# Redesigning a minibinder against a DUF721 domain-containing protein

Our target is a DUF721 domain-containing protein from Pseudomonadota.

Target sequence: MKKISDFIPDKVIKKKERIDTLNSLLKSNIENEVINKINVINFSESIITIECNDSSVASIIKFEREKYLQIFKDFGMYSIQDLNVKLKLPRQPE

Starting binder: MSELEKEEFAKREIKLLKREMDRLLREVKKDGKVSKEEYERAKRIVKNFEKLYIFLLENLGSADLLNEAWDLFKEFADAFDEAMDQ

The two are predicted to dock like this:
């Protein structure tokens, strides 16, 4: 019998690994006060999506968009064209 | 589907998946071996995890839910594969 983990499509595993790499690059290249407020959650259609839990930090990332794109390009990720910053909203009561 | 509705759907699906994983692992540990039927149940769990993970990536921007789902799967897969080796 094959290992159960072998039934996950390689596409899903590669996507997970790519996201982990992007998060590691940010951790290595930006200040702790910023990195503690953000996480890369997706890379699709040449766009990196970053979740952010602080509105001031979200504004900084948007203002410094080219700086963050350059971090990924310096690592060799030349297909990245843009950042999408999503502010994590508080849960609304029902 | 709103962002809140997607989040609640994903949380419910993660909870159901964890319940199925825990039940199967308890059954396998009690039996001391993995039956063909238990192996097929594990493959269905993996397929359901794959669908959930893709849903999270495509429909919901939540690092916490992505990490939770992945960690559940990794823990399950490691435990089940270990049981198969015995």
């Amino acid at each position: 019998m094959k290992k159960i983990s072998d039934f996950i499509p390689d596409k899903v595993i590669k996507k997970k690994e790519r996201i982990d790499t992007l998060n590691s690059l940010l951790k290595s290249n930006i200040e702790n006060e910023v990195i503690n407020k953000i996480n890369v959650i997706n890379f699709s259609e040449s766009i990196i999506t970053i979740e952010c839990n602080d509105s001031s930090v979200a504004s900084i990332i948007k203002f410094e968009r080219e700086k963050y794109l350059q971090i990924f390009k310096d690592f060799g990720m030349y297909s990245i064209q843009d950042l999408n910053v999503k502010l994590k909203l508080p849960r609304q009561p029902e | 589907m709103s962002e809140l509705e997607k989040e609640e759907f994903a949380k419910r699906e993660i909870k159901l998946l964890k319940r199925e994983m825990d039940r199967l692992l308890r059954e396998v540990k009690k039996d001391g071996k993995v039956s063909k039927e238990e192996y097929e149940r594990a493959k269905r769990i993996v397929k359901n995890f794959e669908k959930l993970y893709i849903f999270l990536l495509e429909n919901l921007g939540s690092a916490d839910l992505l990490n939770e789902a992945w960690d559940l799967f990794k823990e399950f897969a490691d435990a089940f594969d270990e049981a198969m080796d015995q």

Every structure here is modeled, and every verdict on binding is a prediction drawn from the computed interface rather than a measurement.

## L4->Y

We begin in the binder's first helix with L4->Y, and predicted binding is unchanged. Leucine only grazes target R91, while tyrosine rests against it. The closer contact brings no evident benefit, so the starting design remains our reference, the design to beat.

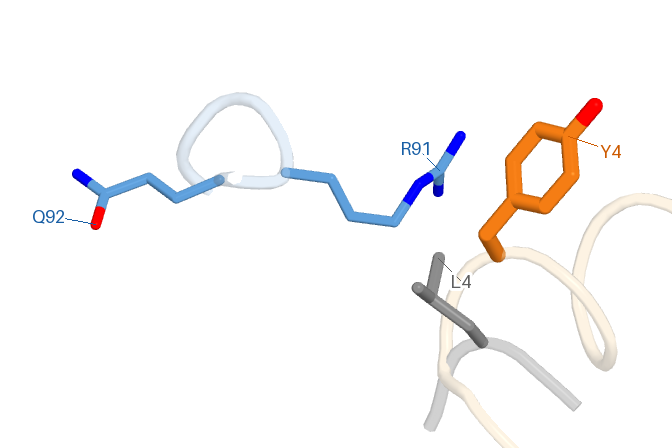
L4->Y beside target R91 and Q92, with the old side chain in gray, the new one in orange and the target residues in blue. Dashes in these pictures mark polar contacts in a single prediction; some don't hold up in repeat predictions, and the text doesn't count them.

## K11->E and Y53->W

Next we pair K11->E in helix 1 with Y53->W in helix 2, and computed binding goes up. Lysine holds a positive charge near target R91, whereas glutamate forms a salt bridge with it. The larger tryptophan ring keeps tyrosine's contact with target V12 and also reaches K15 and K16. Either change could explain the gain, and both enter the reference.

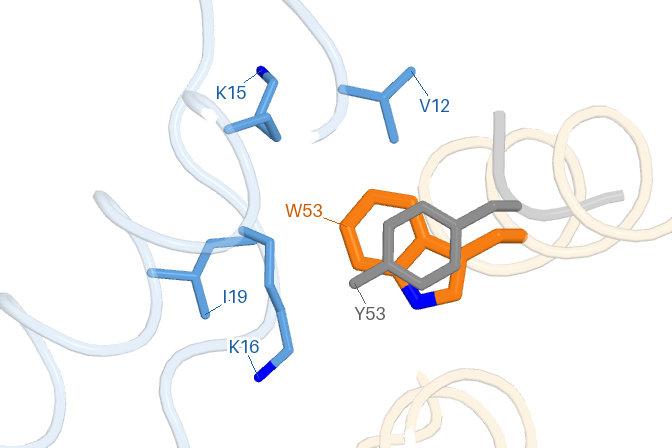
Y53->W with target V12, K15, K16 and I19.

## E7->R, Y39->Q, A63->G and W70->R

Combining E7->R, Y39->Q, A63->G and W70->R, across all three helices, gives a large predicted loss. The variant cannot be placed reliably on the target, so we can only inspect the reference. There, binder E7 pairs with target K88 and R91, and binder A63 meets target N39 and E51. Binder Y39 covers the target's N-terminus, and binder W70 lies against target V12, I13 and K16. Losing two aromatic rings while adding positive charge near a basic surface is plausibly costly.

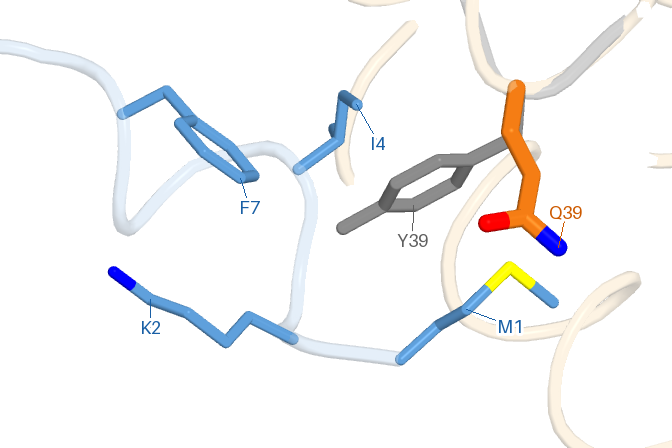
Y39->Q, laid onto the reference's pose, with target M1, K2, I4 and F7.

## A42->I and A63->N

The variant with A42->I and A63->N is strongly disfavored by the calculation. In the reference, A42 on helix 2 touches target I4, while A63 on helix 3 touches target N39 and makes a backbone hydrogen bond to target E51. Larger side chains may crowd either spot, but we have no dependable structure to check.

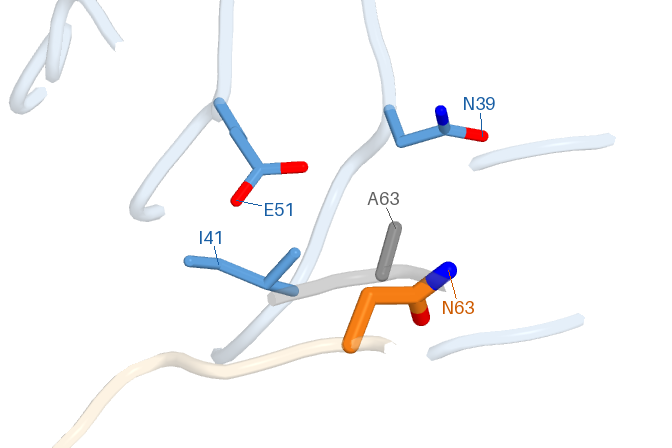
A63->N with target N39, I41 and E51.

## Y39->F, L57->H, G61->S and A63->P

With Y39->F, L57->H, G61->S and A63->P, computed binding goes down sharply, and the binder's placement is again uncertain. Phenylalanine lacks the hydroxyl that binder Y39 offers to the backbone of target K2. Histidine puts a polar ring where leucine meets target N42, and serine alters a loop near target I41. Proline has no amide hydrogen, which could cost the backbone bond to target E51. We cannot separate these effects.

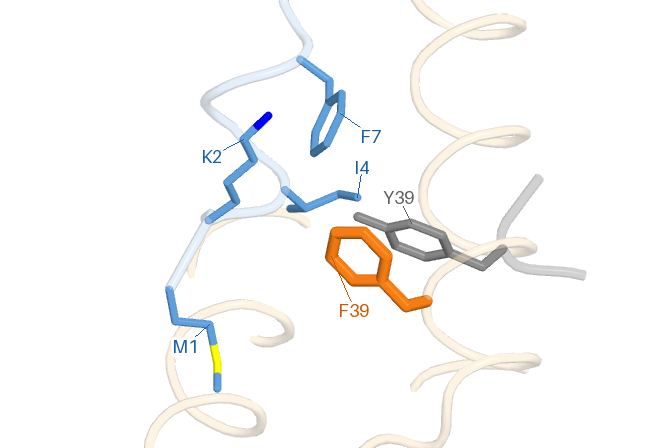
Y39->F with target M1, K2, I4 and F7.

## E7->L

Back in helix 1, the E7->L variant is predicted to bind more tightly. Glutamate's salt bridges to target K88 and R91 give way to a leucine lying against R91. Meanwhile, binder D64 pairs with target K88, and binder E3 reaches target L89. Arginine has a hydrocarbon stem as well as a charge, so nonpolar contact and the replacement salt bridge may more than cover the loss. We carry L7 forward.

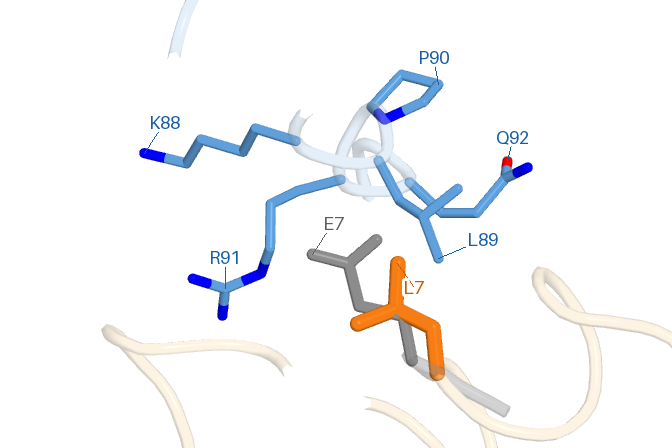
E7->L with target K88, L89, P90, R91 and Q92.

## G61->S

Now take G61->S alone, in the loop between helices 2 and 3: predicted binding stays about level. Glycine skims target I41, E51 and K86, and serine makes firmer contact with K86. We keep glycine, but we learn that serine is tolerated here, so it is unlikely by itself to explain the earlier loss.

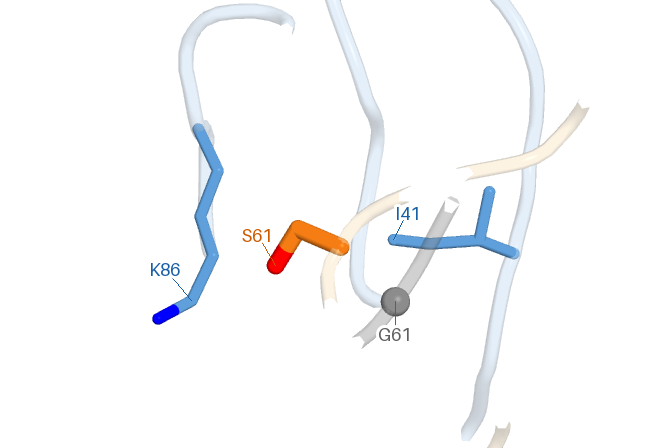
G61->S with target I41 and K86.

## A42->T

With A42->T in helix 2, predicted binding is reduced. Threonine touches target I4 just as alanine does, but binder V46, one turn along, loses its contacts with target I4 and I8. The branched side chain may disturb that fit, and new contacts elsewhere, including some with target R91, apparently do not compensate.

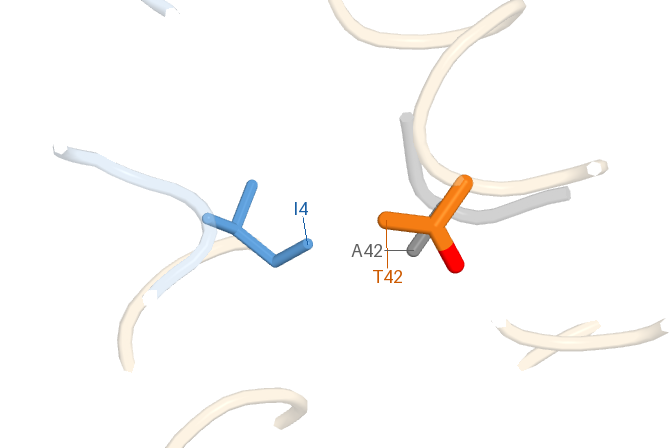
A42->T beside target I4.

## A42->G

At the same position, A42->G is favored by the calculation. Glycine makes less contact with target I4 than alanine does, while binder F73 gains a contact with target S5. The contacts alone hardly explain this, though removing the methyl group may let the surrounding surfaces settle together. G42 joins the reference.

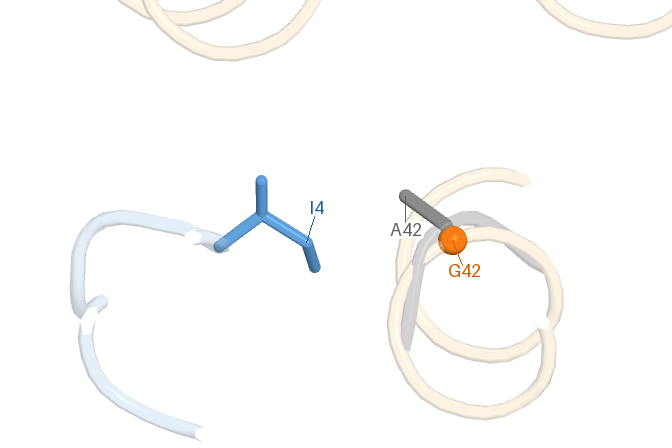
A42->G beside target I4.

## L57->K and F80->Y

Together, L57->K in helix 2 and F80->Y in helix 3 produce a large predicted loss. Lysine still touches target K15 and N42, but it loses leucine's backbone hydrogen bond to N42 and brings a positive charge close to K15. Tyrosine keeps phenylalanine's contact with target I4, adding a hydroxyl to a nonpolar neighborhood. Repulsion, a poorly accommodated hydroxyl or both could be responsible.

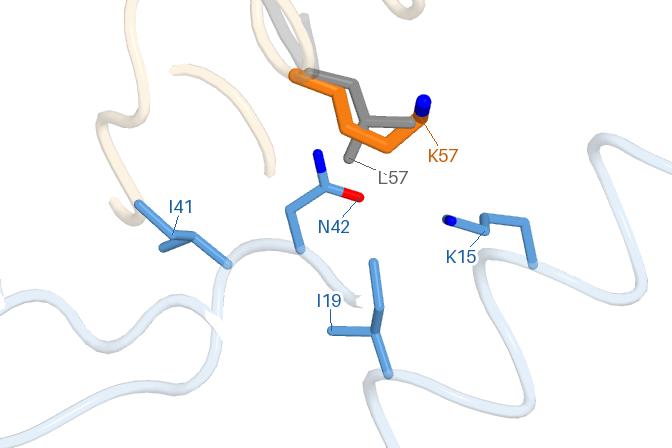
L57->K with target K15, I19, I41 and N42.

## E11->Q, Y39->W, L66->M and W70->E

The variant carrying E11->Q, Y39->W, L66->M and W70->E is predicted to bind far more weakly. Glutamine trades the salt bridge with target R91 for contact with Q92. Binder W39 loses target M1 and the hydrogen bond to K2, and methionine scarcely reaches target I41. Binder E70 gains a salt bridge with target K16 but gives up V12 and I13. One new charge pair seems unable to repay so many losses.

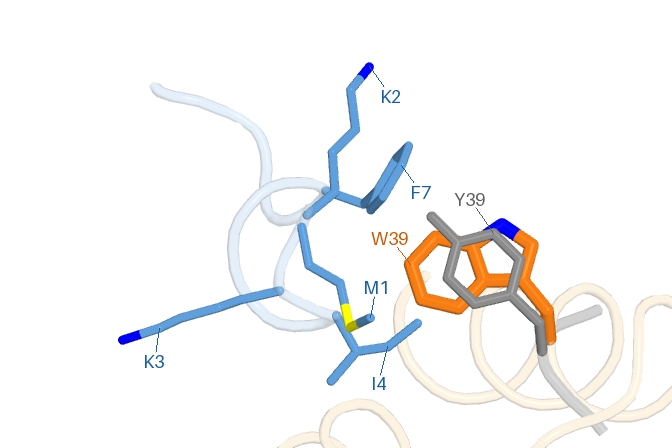
Y39->W with target M1, K2, K3, I4 and F7.

## L7->I, K15->H, G42->V and L66->D

When we combine L7->I, K15->H, G42->V and L66->D in the binder, predicted binding is greatly reduced. In helix 1, isoleucine keeps target L89 but loses R91, and histidine drops a faint contact with target E94. Valine reaches target I4 and F7, yet binder Y39, K43 and V46 all lose I4, which again suggests crowding. In helix 3, aspartate replaces a nonpolar contact with target I41 with a charge that only brushes it.

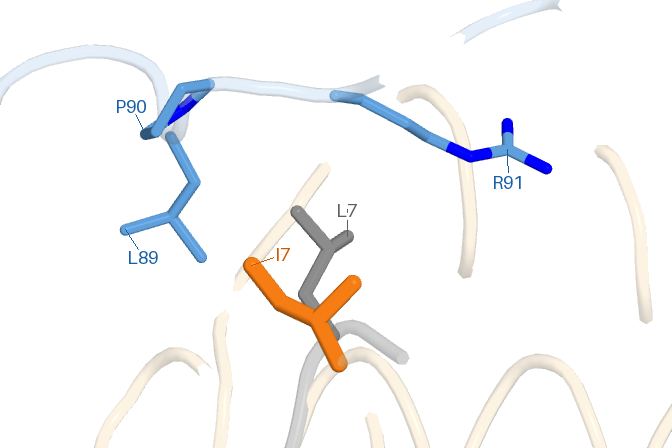
L7->I with target L89, P90 and R91.

## E3->K, Y39->W, K43->F and L65->W

For E3->K, Y39->W, K43->F and L65->W, computed binding goes down steeply, and no trustworthy arrangement of the complex emerges. In the reference, binder Y39 and K43 both lie against target I4 and F7, where bulkier rings may not fit. Binder E3 touches target L89, in a basic stretch that could repel lysine, and binder L65 only skims target R91. No single change can take the blame.

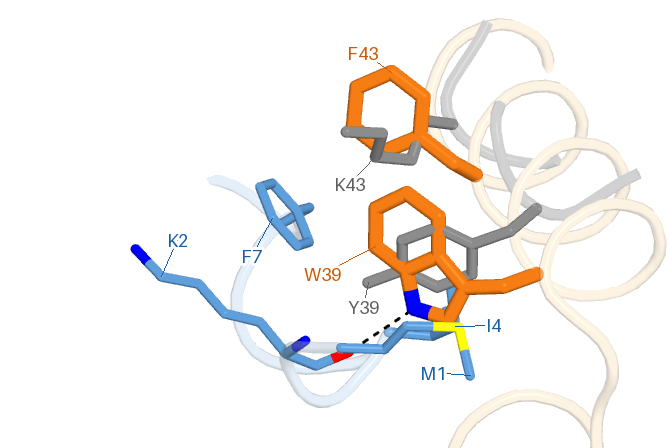
Y39->W and K43->F with target M1, K2, I4 and F7.

## L4->M, E8->R, E50->V and F73->M

The changes L4->M, E8->R, E50->V and F73->M bring a predicted gain. In helix 1, methionine and arginine make only glancing contact around target Q92. In helix 2, valine keeps glutamate's contact with target P9 and adds I8, while methionine in helix 3 keeps target I8 and lets go of S5. Elsewhere, binder E3 gains a salt bridge with target K86, though binder V46 and F49 lose target I8. Valine plausibly suits this nonpolar patch better than a carboxylate, but no variant isolates it. All four enter the reference.

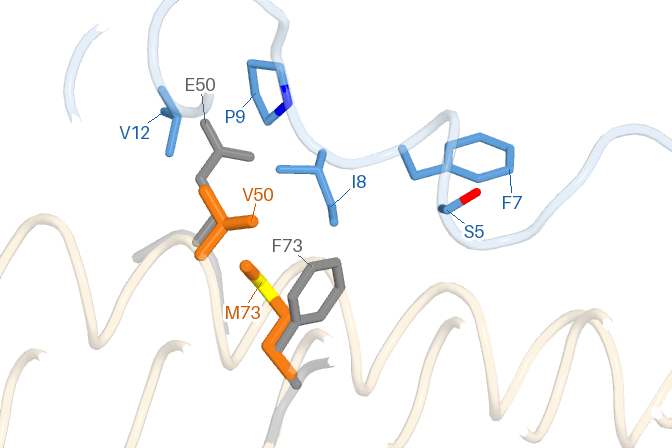
E50->V and F73->M with target S5, F7, I8, P9 and V12.

## R8->M

R8->M, in helix 1, leaves computed binding essentially where it is. Arginine only grazes target Q92, and methionine finds no lasting partner, so this position seems to contribute little here. The reference keeps R8.

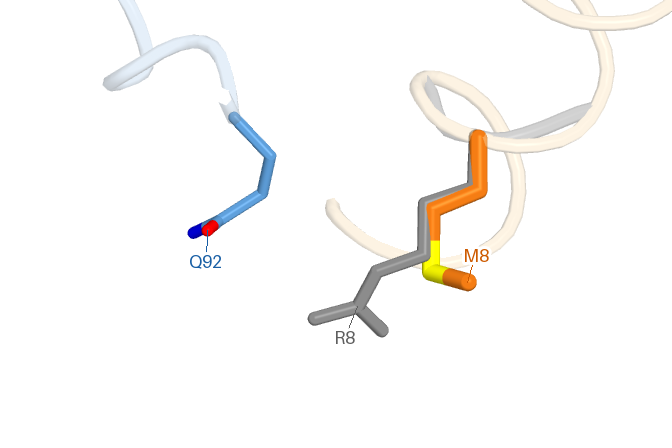
R8->M with target Q92.

## M4->L, K36->R, W53->Y and D64->E

With M4->L, K36->R, W53->Y and D64->E, predicted binding is unchanged. Binder position 4 stays at the fringe, and position 36 stays out of steady contact. Tyrosine holds target V12 and K16 but loses K15, while glutamate in helix 3 moves a salt bridge from target K88 to R91. These conservative changes may each be neutral or may cancel out, and the reference stands.

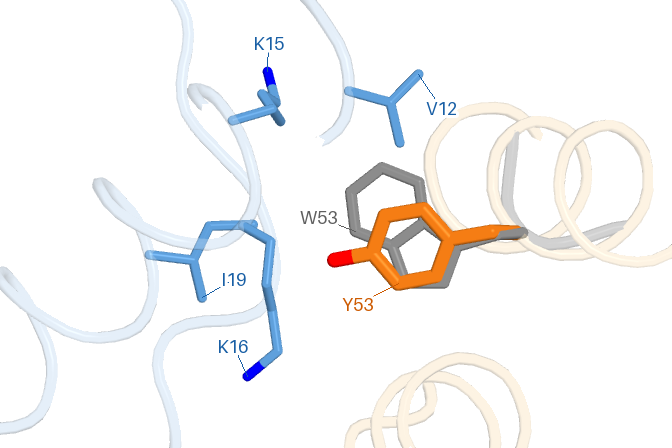
W53->Y with target V12, K15, K16 and I19.

## The design with L4->M, E7->L, E8->R, K11->E, A42->G, E50->V, Y53->W and F73->M

That reference is our best design overall. Its interface is modeled with confidence, and it is predicted to bind far more tightly than the starting binder.

Final binder: MSEMEKLRFAEREIKLLKREMDRLLREVKKDGKVSKEEYERGKRIVKNFVKLWIFLLENLGSADLLNEAWDLMKEFADAFDEAMDQ

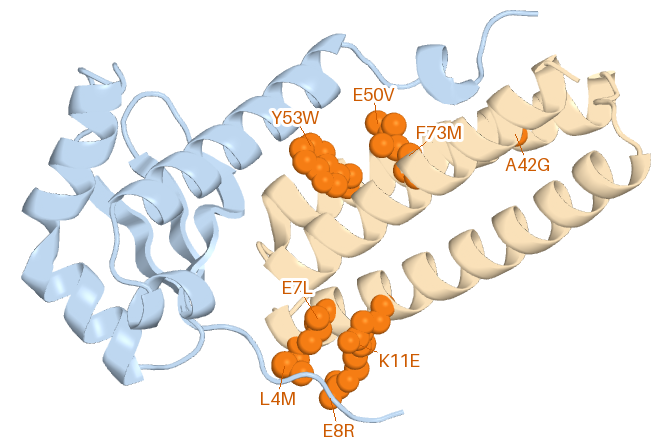
The whole final complex, with the target in pale blue, the binder in pale orange and the side chains that differ from the start as orange spheres.

So what does this target want? The predictions favor nonpolar cover for its N-terminal residues I4, F7, I8 and P9, supplied by binder Y39, V46, V50, M73, F80 and the long side chain of K43. Binder Y39 and D81 add hydrogen bonds to the target backbone. Position 42 is best kept tiny: in single changes, glycine is favored over alanine, and alanine over threonine.

Farther along, the favored designs set aromatic rings at binder positions 53 and 70 against the target helix around V12 and K16. They keep leucines at binder 57 and 66 and alanine at 63, facing the target strand from N39 to N42. For the target's basic C-terminal stretch, they pair binder E3, D64 and E11 with target K86, K88 and R91, respectively, although leucine is preferred to glutamate at binder position 7.

The predictions argue against bulk at binder position 42. More tentatively, since these changes come only in combinations, they disfavor positive charge beside target K15, charged replacements for binder L66 or W70, and substitutions at binder Y39 or A63.